Mutating an antibody Fv against a Brevundimonas DUF7662 domain

A patch rich in arginine and lysine poses an awkward chemical problem. Each of these side chains has a charged tip that needs water or a polar partner, and a flexible hydrocarbon stem that suits nonpolar company. The site on this target, a DUF7662 domain-containing protein from Brevundimonas, combines basic helices with a glycine-containing loop that offers mostly backbone.

Target sequence: MAKYEPLARYLRRQKAAEVELSFRDIERIVGGLLPKASSDPKWWRAEDAPSALPQQRAFAQAGYVPESQLKAERVRFVRASTRNPTAPDARAD

Starting Fv: VH: EVQLVQSGAEVKKPGASVKVSCKASGYTFTDYYMHWVRQAPGQGLEWIGYIDPEDGDTTYRRKFQGRVTMTADTSTSTVYMELSSLRSEDTAVYYCARRGDESVFGWHFAYWGQGTLVTVSS VL: DVQVTQSPSSLSASVGDRVTITCRSSQSSEYRIEDYIVSWYLHKPGKAPQLLIYELSTRASGVPDRFSGSGSGTDFTLTISSLQPEDFATYYCQQFLDDTLTFGQGTKVEIK

Co-folded model of the target and the binder:
């Protein structure tokens, strides 16, 4: 999760219900290029489980669900209602 | 406390290879990319590339493609950078480096190893 | 590859002086996220580089407030508001452009 913490932190600072980023934007935020596995839509699932991949936990803990647009090389991040960081308690992660 | 401890100085002949190590401590080794940066005598800093210790994925600056190999050993929390076909212009201090803890953009280096002098001479 | 040029290459200054160092890239990115991927380092002989500023204008942990960063487009600036004895060193800017981390050639700040 810490590898993708820059992206999680970026997303938590956004005030919009939806944030759209290109793959290039994400790489500049993260500090590394996207792996080949990111061409699989399952790589972009938000999941907060012990077996989840680091990026999947980062998305979930940031409170966003990614909707990948692989052909366009973009991702639309939609704020999750049950994990929304706009809750009064900032520790809703 | 984050610490990056590198292997000692090396003297090599042209055409040889060198392998420099960087042992990380004080954080979860597989959670951060590890970068390598060098400085030749009288020159500025030069980025070489990075490795993701989690899966071994690497990215190298084009100029080093084909001559550099980075590997990681998660059991010892150690990254290795091997440079082959050495030339005199590869004489430099080599540093491993990691991003800071509180970044939104991860392309910077807050933690550095102490440096390893590699001297290439005949 | 992108070229990053610092100005001046060297300067002489006294303790208490205001010092300004400029970093200029060979390519514009005025509206790209890359404008925020600008960092400044202090480097002394025999020591590892020390991060001063990252993300254009954010001071690294433990860095005194006399150091500040600013800029946009192709022109970025490090300012030291009141030079201290420990600040005599070589300073490097760093940018990320075209999938490459590129450092400026360095600015040596010497005691007058």
């Amino acid at each position: 999760m810490a590898k993708y913490e820059p992206l999680a932190r970026y997303l938590r600072r956004q005030k919009a219900a939806e944030v759209e980023l290109s793959f290039r934007d994400i790489e500049r935020i993260v500090g590394g290029l996207l792996p080949k596995a990111s061409s699989d839509p399952k790589w972009w699932r938000a999941e907060d489980a012990p077996s989840a991949l680091p990026q999947q936990r980062a998305f979930a803990q940031a409170g966003y669900v990614p909707e990948s647009q692989l052909k366009a090389e973009r991702v639309r991040f939609v704020r999750a209602s049950t994990r929304n960081p706009t809750a009064p308690d900032a520790r809703a992660d | 406390e984050v610490q990056l401890v590198q292997s000692g100085a090396e003297v090599k002949k042209p055409g040889a290879s060198v392998k420099v190590s960087c042992k990380a401590s004080g954080y979860t080794f597989t959670d951060y990319y590890m970068h390598w940066v060098r400085q030749a005598p009288g020159q500025g800093l030069e980025w070489i590339g990075y490795i993701d210790p989690e899966d071994g994925d690497t990215t190298y600056r084009r100029k080093f493609q084909g001559r550099v190999t980075m590997t990681a050993d998660t059991s010892t929390s150690t990254v290795y950078m091997e440079l082959s076909s050495l030339r005199s212009e590869d004489t430099a201090v080599y540093y491993c480096a990691r991003r800071g803890d509180e970044s939104v953009f991860g392309w910077h280096f807050a933690y550095w190893g102490q440096g390893t002098l590699v001297t290439v001479s005949s | 590859d992108v070229q990053v040029t610092q100005s001046p290459s060297s300067l002489s200054a006294s303790v208490g002086d205001r010092v300004t160092i400029t970093c200029r890239s060979s390519q514009s990115s005025e509206y790209r996220i890359e404008d925020y991927i600008v960092s400044w380092y202090l480097h002394k002989p025999g020591k590892a580089p020390q991060l001063l500023i990252y993300e254009l204008s954010t001071r690294a942990s433990g860095v005194p407030d006399r150091f500040s960063g600013s800029g946009s487009g192709t022109d970025f600036t490090l300012t030291i508001s009141s030079l201290q004895p420990e600040d005599f060193a070589t300073y490097y800017c760093q940018q990320f452009l075209d999938d490459t981390l590129t450092f400026g050639q360095g600015t040596k700040v010497e005691i007058k």

All structures and binding outcomes here are computed, and nothing has been measured. Residues are numbered sequentially along each chain, without an antibody numbering scheme. Each variant is compared with the parent sequence, meaning the best design at that point.

In the starting model, heavy-chain Asp52 and Glu54 form salt bridges with target Lys3, and CDR-H3 stretches from target Arg9 to the loop at Gly31 and Gly32. The light chain gathers around target Arg28.

1. Heavy-chain V104W ranks worse than the parent sequence. This CDR-H3 valine rests against target Arg9, Tyr10 and Arg13, while tryptophan keeps the last two and loses Arg9. A compact, branched side chain probably fits this helical surface more closely than a broad indole does. Valine stays.

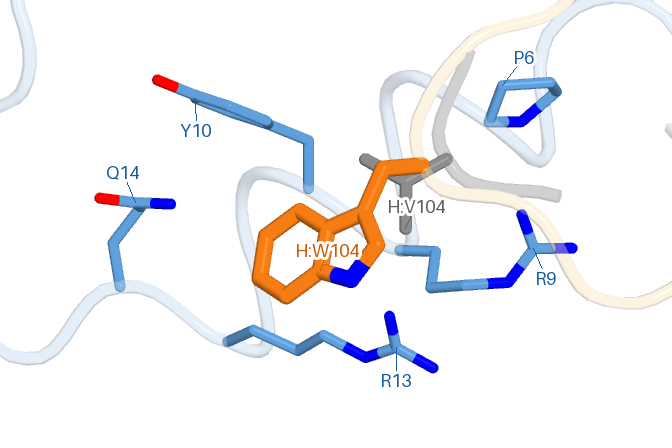
Heavy-chain V104W is shown with the old side chain in gray, the new one in orange and target residues, including Arg9, Tyr10 and Arg13, in blue. Here and below, any dashes link polar atoms that lie close in one sampled model; a bond that most other predictions lack is treated as absent in the text.

2. With heavy-chain E102F, predicted affinity falls sharply. The CDR-H3 glutamate forms a salt bridge with target Arg9, which a neutral ring cannot do. Losing that charge pairing is a plausible cause, although the variant cannot be placed reliably enough to see what phenylalanine does instead.

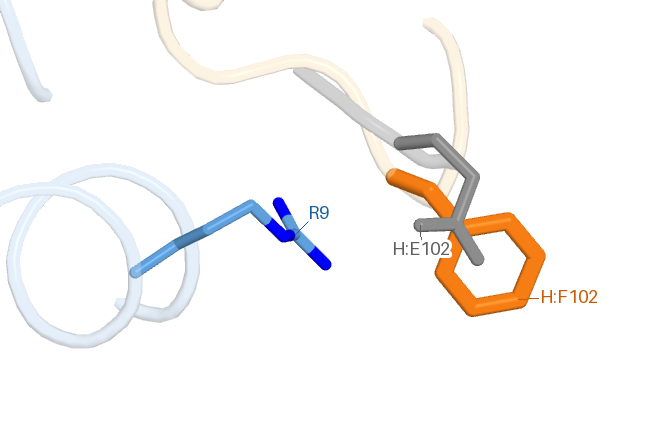
Heavy-chain E102F is overlaid on the parent pose beside target Arg9.

3. Heavy-chain S103L+W107T, both in CDR-H3, ranks far worse. In the parent, the serine's backbone hydrogen bonds to target Arg9. The tryptophan lies against target Arg28, Gly31 and Gly32 and hydrogen bonds to the backbone of Glu27. Threonine is probably too small to cover that surface, but the binding mode is uncertain and the leucine may share the blame.

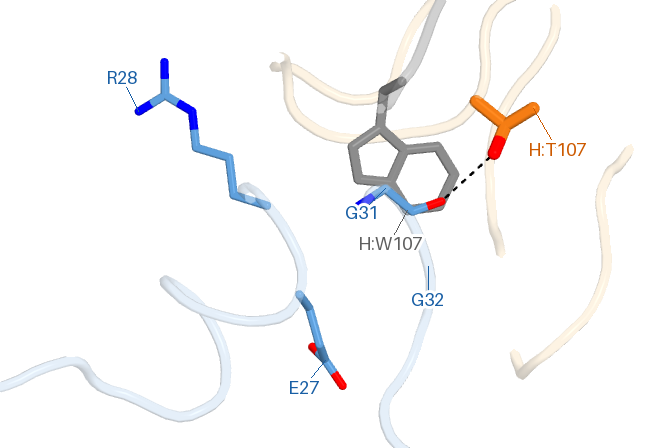
Heavy-chain W107T appears with target Glu27, Arg28, Gly31 and Gly32.

4. Combining heavy-chain Y33L+R99G brings a large fall in predicted affinity. The CDR-H1 tyrosine contacts target Lys3, Gly31 and Gly32, and the CDR-H3 arginine touches target Pro6 and hydrogen bonds to the backbone of Ala2. The variant gives up a flat ring and an entire side chain at once. It has no dependable pose, and the two losses cannot be weighed separately.

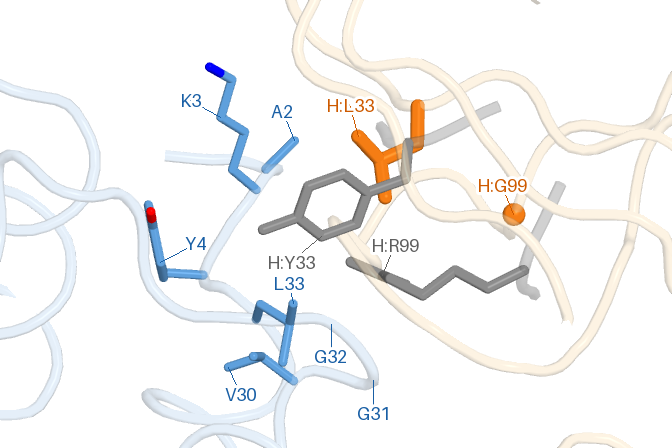
Heavy-chain Y33L+R99G is drawn with target Ala2, Lys3, Gly31, Gly32 and their neighbours.

5. Heavy-chain Y50W+S103E ranks much worse. Tyr50, in heavy-chain CDR-H2, sits on target Gly32 and hydrogen bonds to the backbone of Leu33, a geometry that tryptophan may be unable to copy. Glutamate near target Arg9 looks attractive, but the serine it replaces makes that contact through its backbone, so an added charge need not help. With the new pose unresolved, either mutation could be responsible.

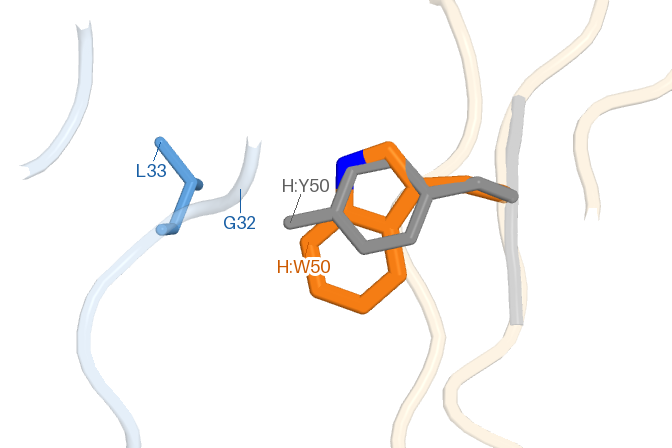
Heavy-chain Y50W is superimposed on the parent pose near target Gly32 and Leu33.

6. Predicted affinity falls steeply for light-chain F96L. This CDR-L3 phenylalanine lies against target Arg28. Leucine is also hydrophobic, but lacks the aromatic face that can pair with an arginine's flat, charged end. The variant's contacts are uncertain, yet as a single mutation it suggests that the ring's size or aromatic character matters.

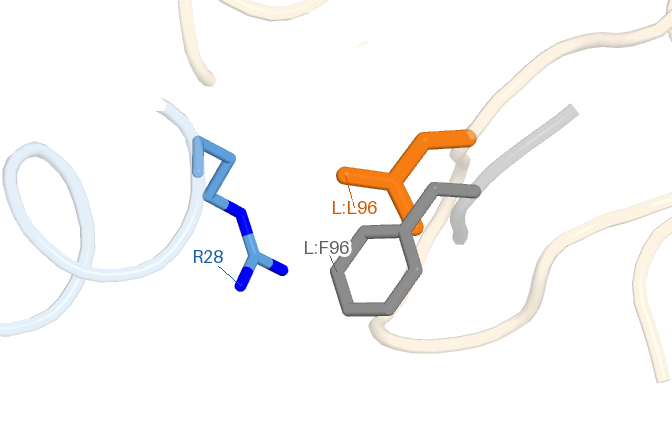
Light-chain F96L is shown next to target Arg28.

7. Heavy-chain Y33H + light-chain I33Y ranks worse. Histidine offers a smaller, more polar ring where tyrosine meets target Lys3, Gly31 and Gly32. In CDR-L1, tyrosine adds bulk where isoleucine meets target Arg28 and Ile29. Either could disturb the fit, and there is no trustworthy structure to decide between them.

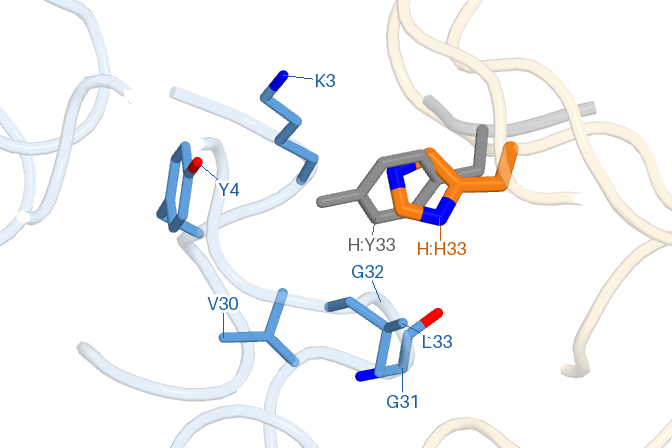
Heavy-chain Y33H appears with target Lys3, Tyr4 and Val30 through Leu33.

8. For heavy-chain S103E+W107F, the ranking is far worse. Phenylalanine lacks the indole NH with which tryptophan can bond to the backbone of target Glu27, and glutamate puts a longer, charged side chain where the loop's backbone meets target Arg9. The modelled placement is unreliable, so this pair alone cannot show which change is costly. The starting design remains the parent sequence.

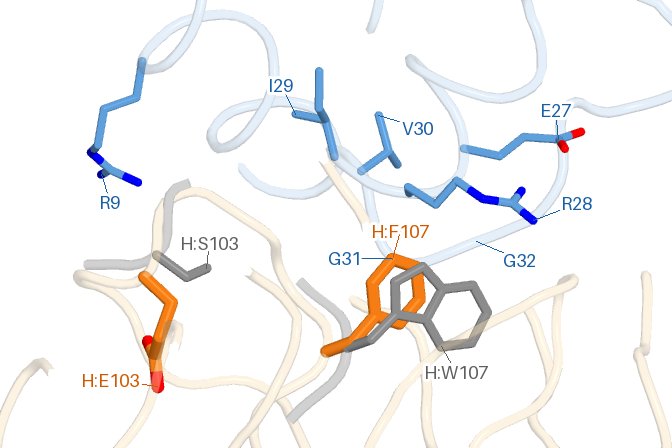
Heavy-chain S103E+W107F is laid over the parent pose with target Arg9 and Glu27 through Gly32.

9. Heavy-chain Y33F ranks better and becomes the parent sequence. The ring keeps its contacts with target Lys3, Gly31 and Gly32 and adds one with Val30. Since only a hydroxyl is removed, a reasonable inference is that the plain ring settles more comfortably against this stretch, with no polar group to accommodate.

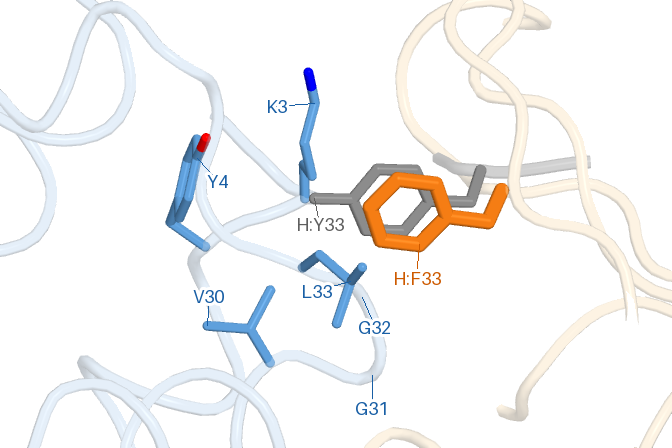
Heavy-chain Y33F is drawn beside target Lys3, Tyr4 and Val30 through Leu33.

10. With heavy-chain S103A+F105Y, predicted affinity rises, and both mutations are carried forward. Alanine preserves the backbone hydrogen bond to target Arg9, and tyrosine contacts target Tyr10 and Ile29 just as phenylalanine does in the parent. The contacts therefore do not explain the gain. A subtle effect on CDR-H3 shape or solvation is possible, from either mutation or both.

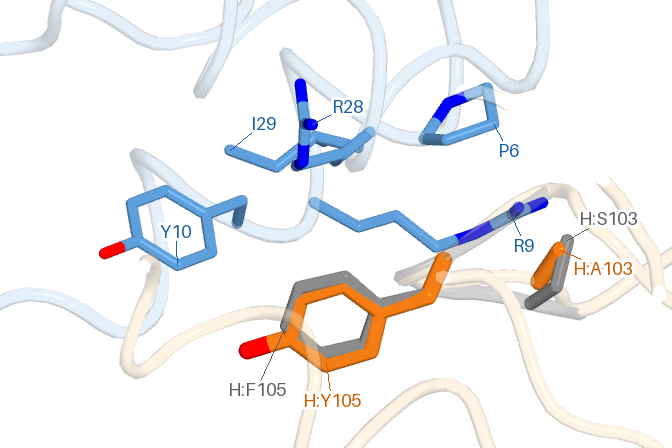
Heavy-chain S103A+F105Y is shown among target Pro6, Arg9, Tyr10, Arg28 and Ile29.

11. Heavy-chain F33S + light-chain Y31F ranks far worse than the updated parent. Serine removes the ring that covers target Lys3 and Val30 through Gly32. Light-chain Tyr31, in CDR-L1, leans on target Arg24 and Arg28 in the parent and loses only its hydroxyl. The heavy-chain change is chemically more drastic, but it is not tested alone and the variant has no well-defined pose.

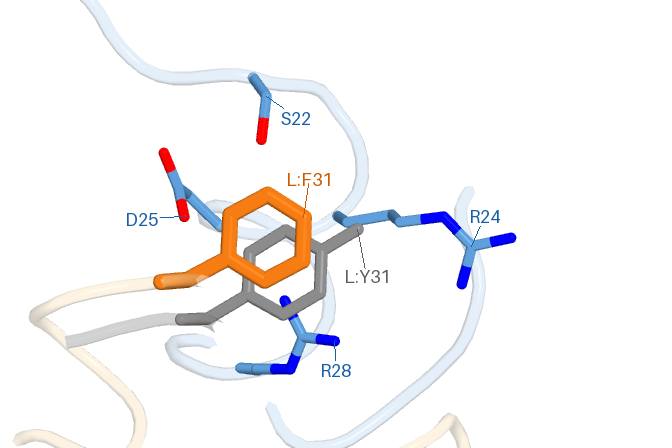
Light-chain Y31F appears with target Ser22, Arg24, Asp25 and Arg28.

12. Heavy-chain D52Q + light-chain Y31D makes predicted affinity fall a long way. In CDR-H2, neutral glutamine still touches target Lys3 but loses the salt bridge. The new light-chain aspartate finds no lasting partner, although the tyrosine it replaces touches target Arg24 and Arg28. Other contacts shift as well: heavy-chain Tyr32 and Arg99 let go of target Ala2, and heavy-chain Val104 leaves target Arg9. Meanwhile, heavy-chain Arg99 bonds to the backbone of target Ile29, and heavy-chain Tyr105 and Gly106 gain contacts with target Arg28. The missing salt bridge may outweigh these gains, though its effect is not isolated.

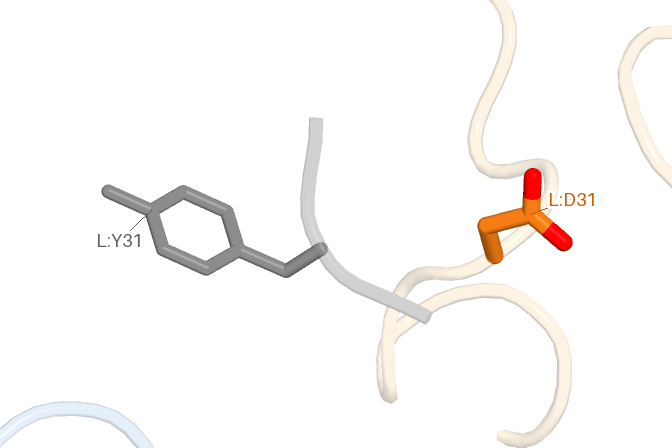
Light-chain Y31D is shown with the parent overlaid on the variant's pose and no target residue near enough to draw.

13. Heavy-chain Y105K+W107T ranks much worse. Two CDR-H3 aromatics disappear: the tyrosine against target Tyr10 and Ile29, and the tryptophan that covers target Arg28, Gly31 and Gly32 while bonding to the backbones of Glu27 and Arg28. Lysine also brings positive charge toward a basic surface. Lost packing and repulsion are both plausible, but no reliable complex emerges to support either.

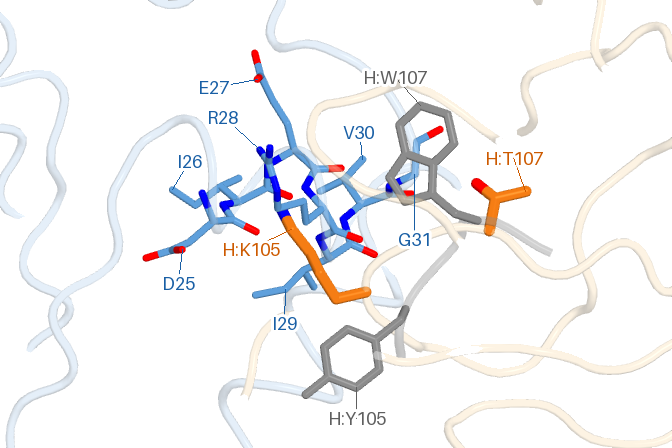
Heavy-chain Y105K+W107T is placed on the parent pose alongside target Asp25 through Gly31.

14. For heavy-chain R99G + light-chain Y31V, predicted affinity falls heavily. In the parent, heavy-chain Arg99 sits close to target Arg9, so removing it might be expected to ease repulsion. However, glycine also forfeits the side chain that reaches target Ala2 and Pro6, and valine has less reach than tyrosine toward target Arg24 and Arg28. The resulting contacts are uncertain, as is each mutation's share.

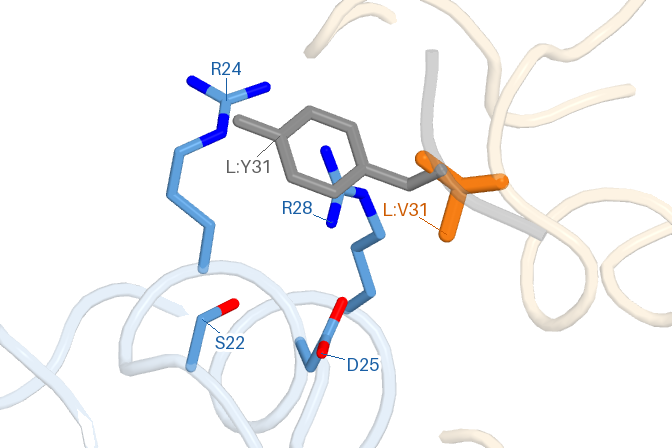
Light-chain Y31V is drawn near target Ser22, Arg24, Asp25 and Arg28.

15. Heavy-chain R99K ranks far worse. Arginine's contacts are the hydrogen bond to the backbone of target Ala2 and the packing against Pro6, while lysine's cannot be assigned with confidence. Both residues are positive, so charge alone does not suffice. The position probably depends on arginine's reach and its flat guanidinium group, which can donate hydrogen bonds in several directions.

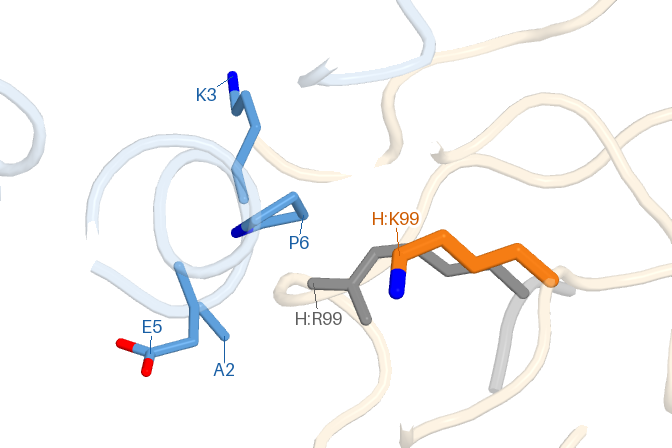
Heavy-chain R99K appears with target Ala2, Lys3, Glu5 and Pro6.

16. Heavy-chain W107F + light-chain Y31N ranks better, and both mutations are kept. Phenylalanine retains contact with target Arg28 and Gly31, but gives up Gly32 and the hydrogen bonds to the backbones of Glu27 and Arg28. Asparagine loses tyrosine's contacts with target Arg24 and Arg28 and makes no persistent ones of its own. Elsewhere, heavy-chain Arg99 trades the backbone of target Ala2 for those of Ile29 and Val30, heavy-chain Gly106 moves its backbone hydrogen bond from target Ile29 to Arg28, and heavy-chain Asp31 loses its backbone bond to target Lys3. The smaller side chains may let CDR-H3 seat itself differently against the end of the helix. W107F also occurs in variant 8, with a different partner and parent, so neither mutation can be credited alone.

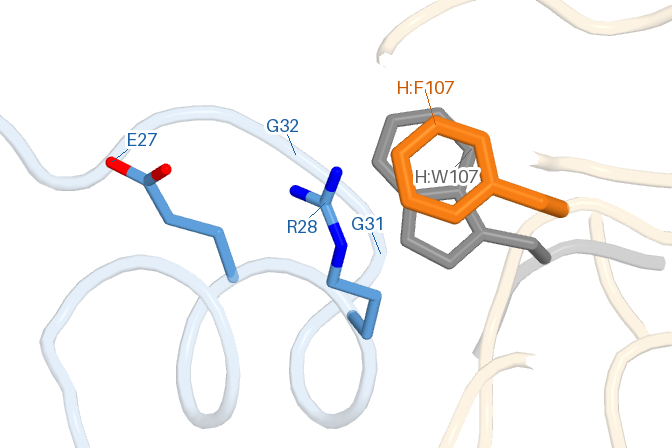
Heavy-chain W107F is shown beside target Glu27, Arg28, Gly31 and Gly32.

Variant 16 is the best design overall, carrying heavy-chain Y33F+S103A+F105Y+W107F and light-chain Y31N. It ranks far better than the starting design, and its interface is predicted with confidence.

Final Fv: VH: EVQLVQSGAEVKKPGASVKVSCKASGYTFTDYFMHWVRQAPGQGLEWIGYIDPEDGDTTYRRKFQGRVTMTADTSTSTVYMELSSLRSEDTAVYYCARRGDEAVYGFHFAYWGQGTLVTVSS VL: DVQVTQSPSSLSASVGDRVTITCRSSQSSENRIEDYIVSWYLHKPGKAPQLLIYELSTRASGVPDRFSGSGSGTDFTLTISSLQPEDFATYYCQQFLDDTLTFGQGTKVEIK

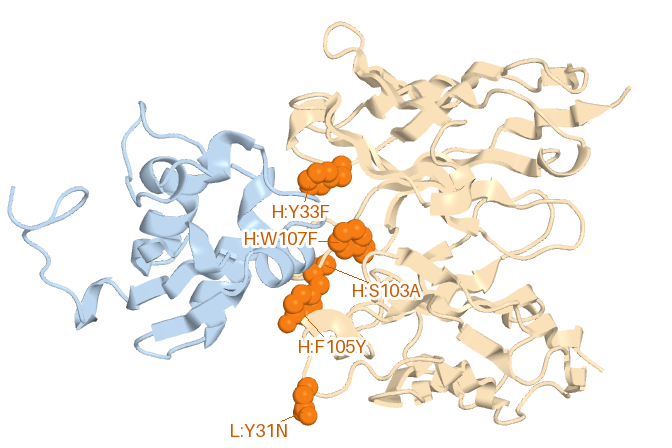
The whole final complex shows the target in pale blue and the binder in pale orange, with side chains that differ from the start as orange spheres.

The predictions favor a binder that meets this target's basic residues with both acidic and nonpolar side chains. Target Lys3 pairs with heavy-chain Asp52 and Glu54 and lies against heavy-chain Phe33. Target Arg28 pairs with light-chain Glu34 and Asp99, amid light-chain Ile33, Ile37 and Phe96, and light-chain Asp99 also reaches target Arg24. Several of these roles rest on modelled contacts alone, but single mutations support phenylalanine over tyrosine at heavy-chain 33 and over leucine at light-chain 96.

In heavy-chain CDR-H3, the predictions favor arginine at 99 for hydrogen bonds to target backbone, and a compact valine at 104. They also prefer glutamate to phenylalanine at 102, although in the final model heavy-chain residues 101 to 103 all engage target Arg9 through their backbones. The best design keeps aromatic rings at heavy-chain 50, 105 and 107, with a small residue at heavy-chain 103 and asparagine at light-chain 31, all tested only in pairs.

The clearest changes to avoid are heavy-chain R99K, E102F and V104W and light-chain F96L. Paired mutations also caution against replacing the heavy-chain interface rings with nonaromatic side chains, neutralizing heavy-chain Asp52, or adding an acid merely because a target arginine is nearby. The predictions favor modest adjustments of size and polarity that keep those rings and the existing acidic residues in place.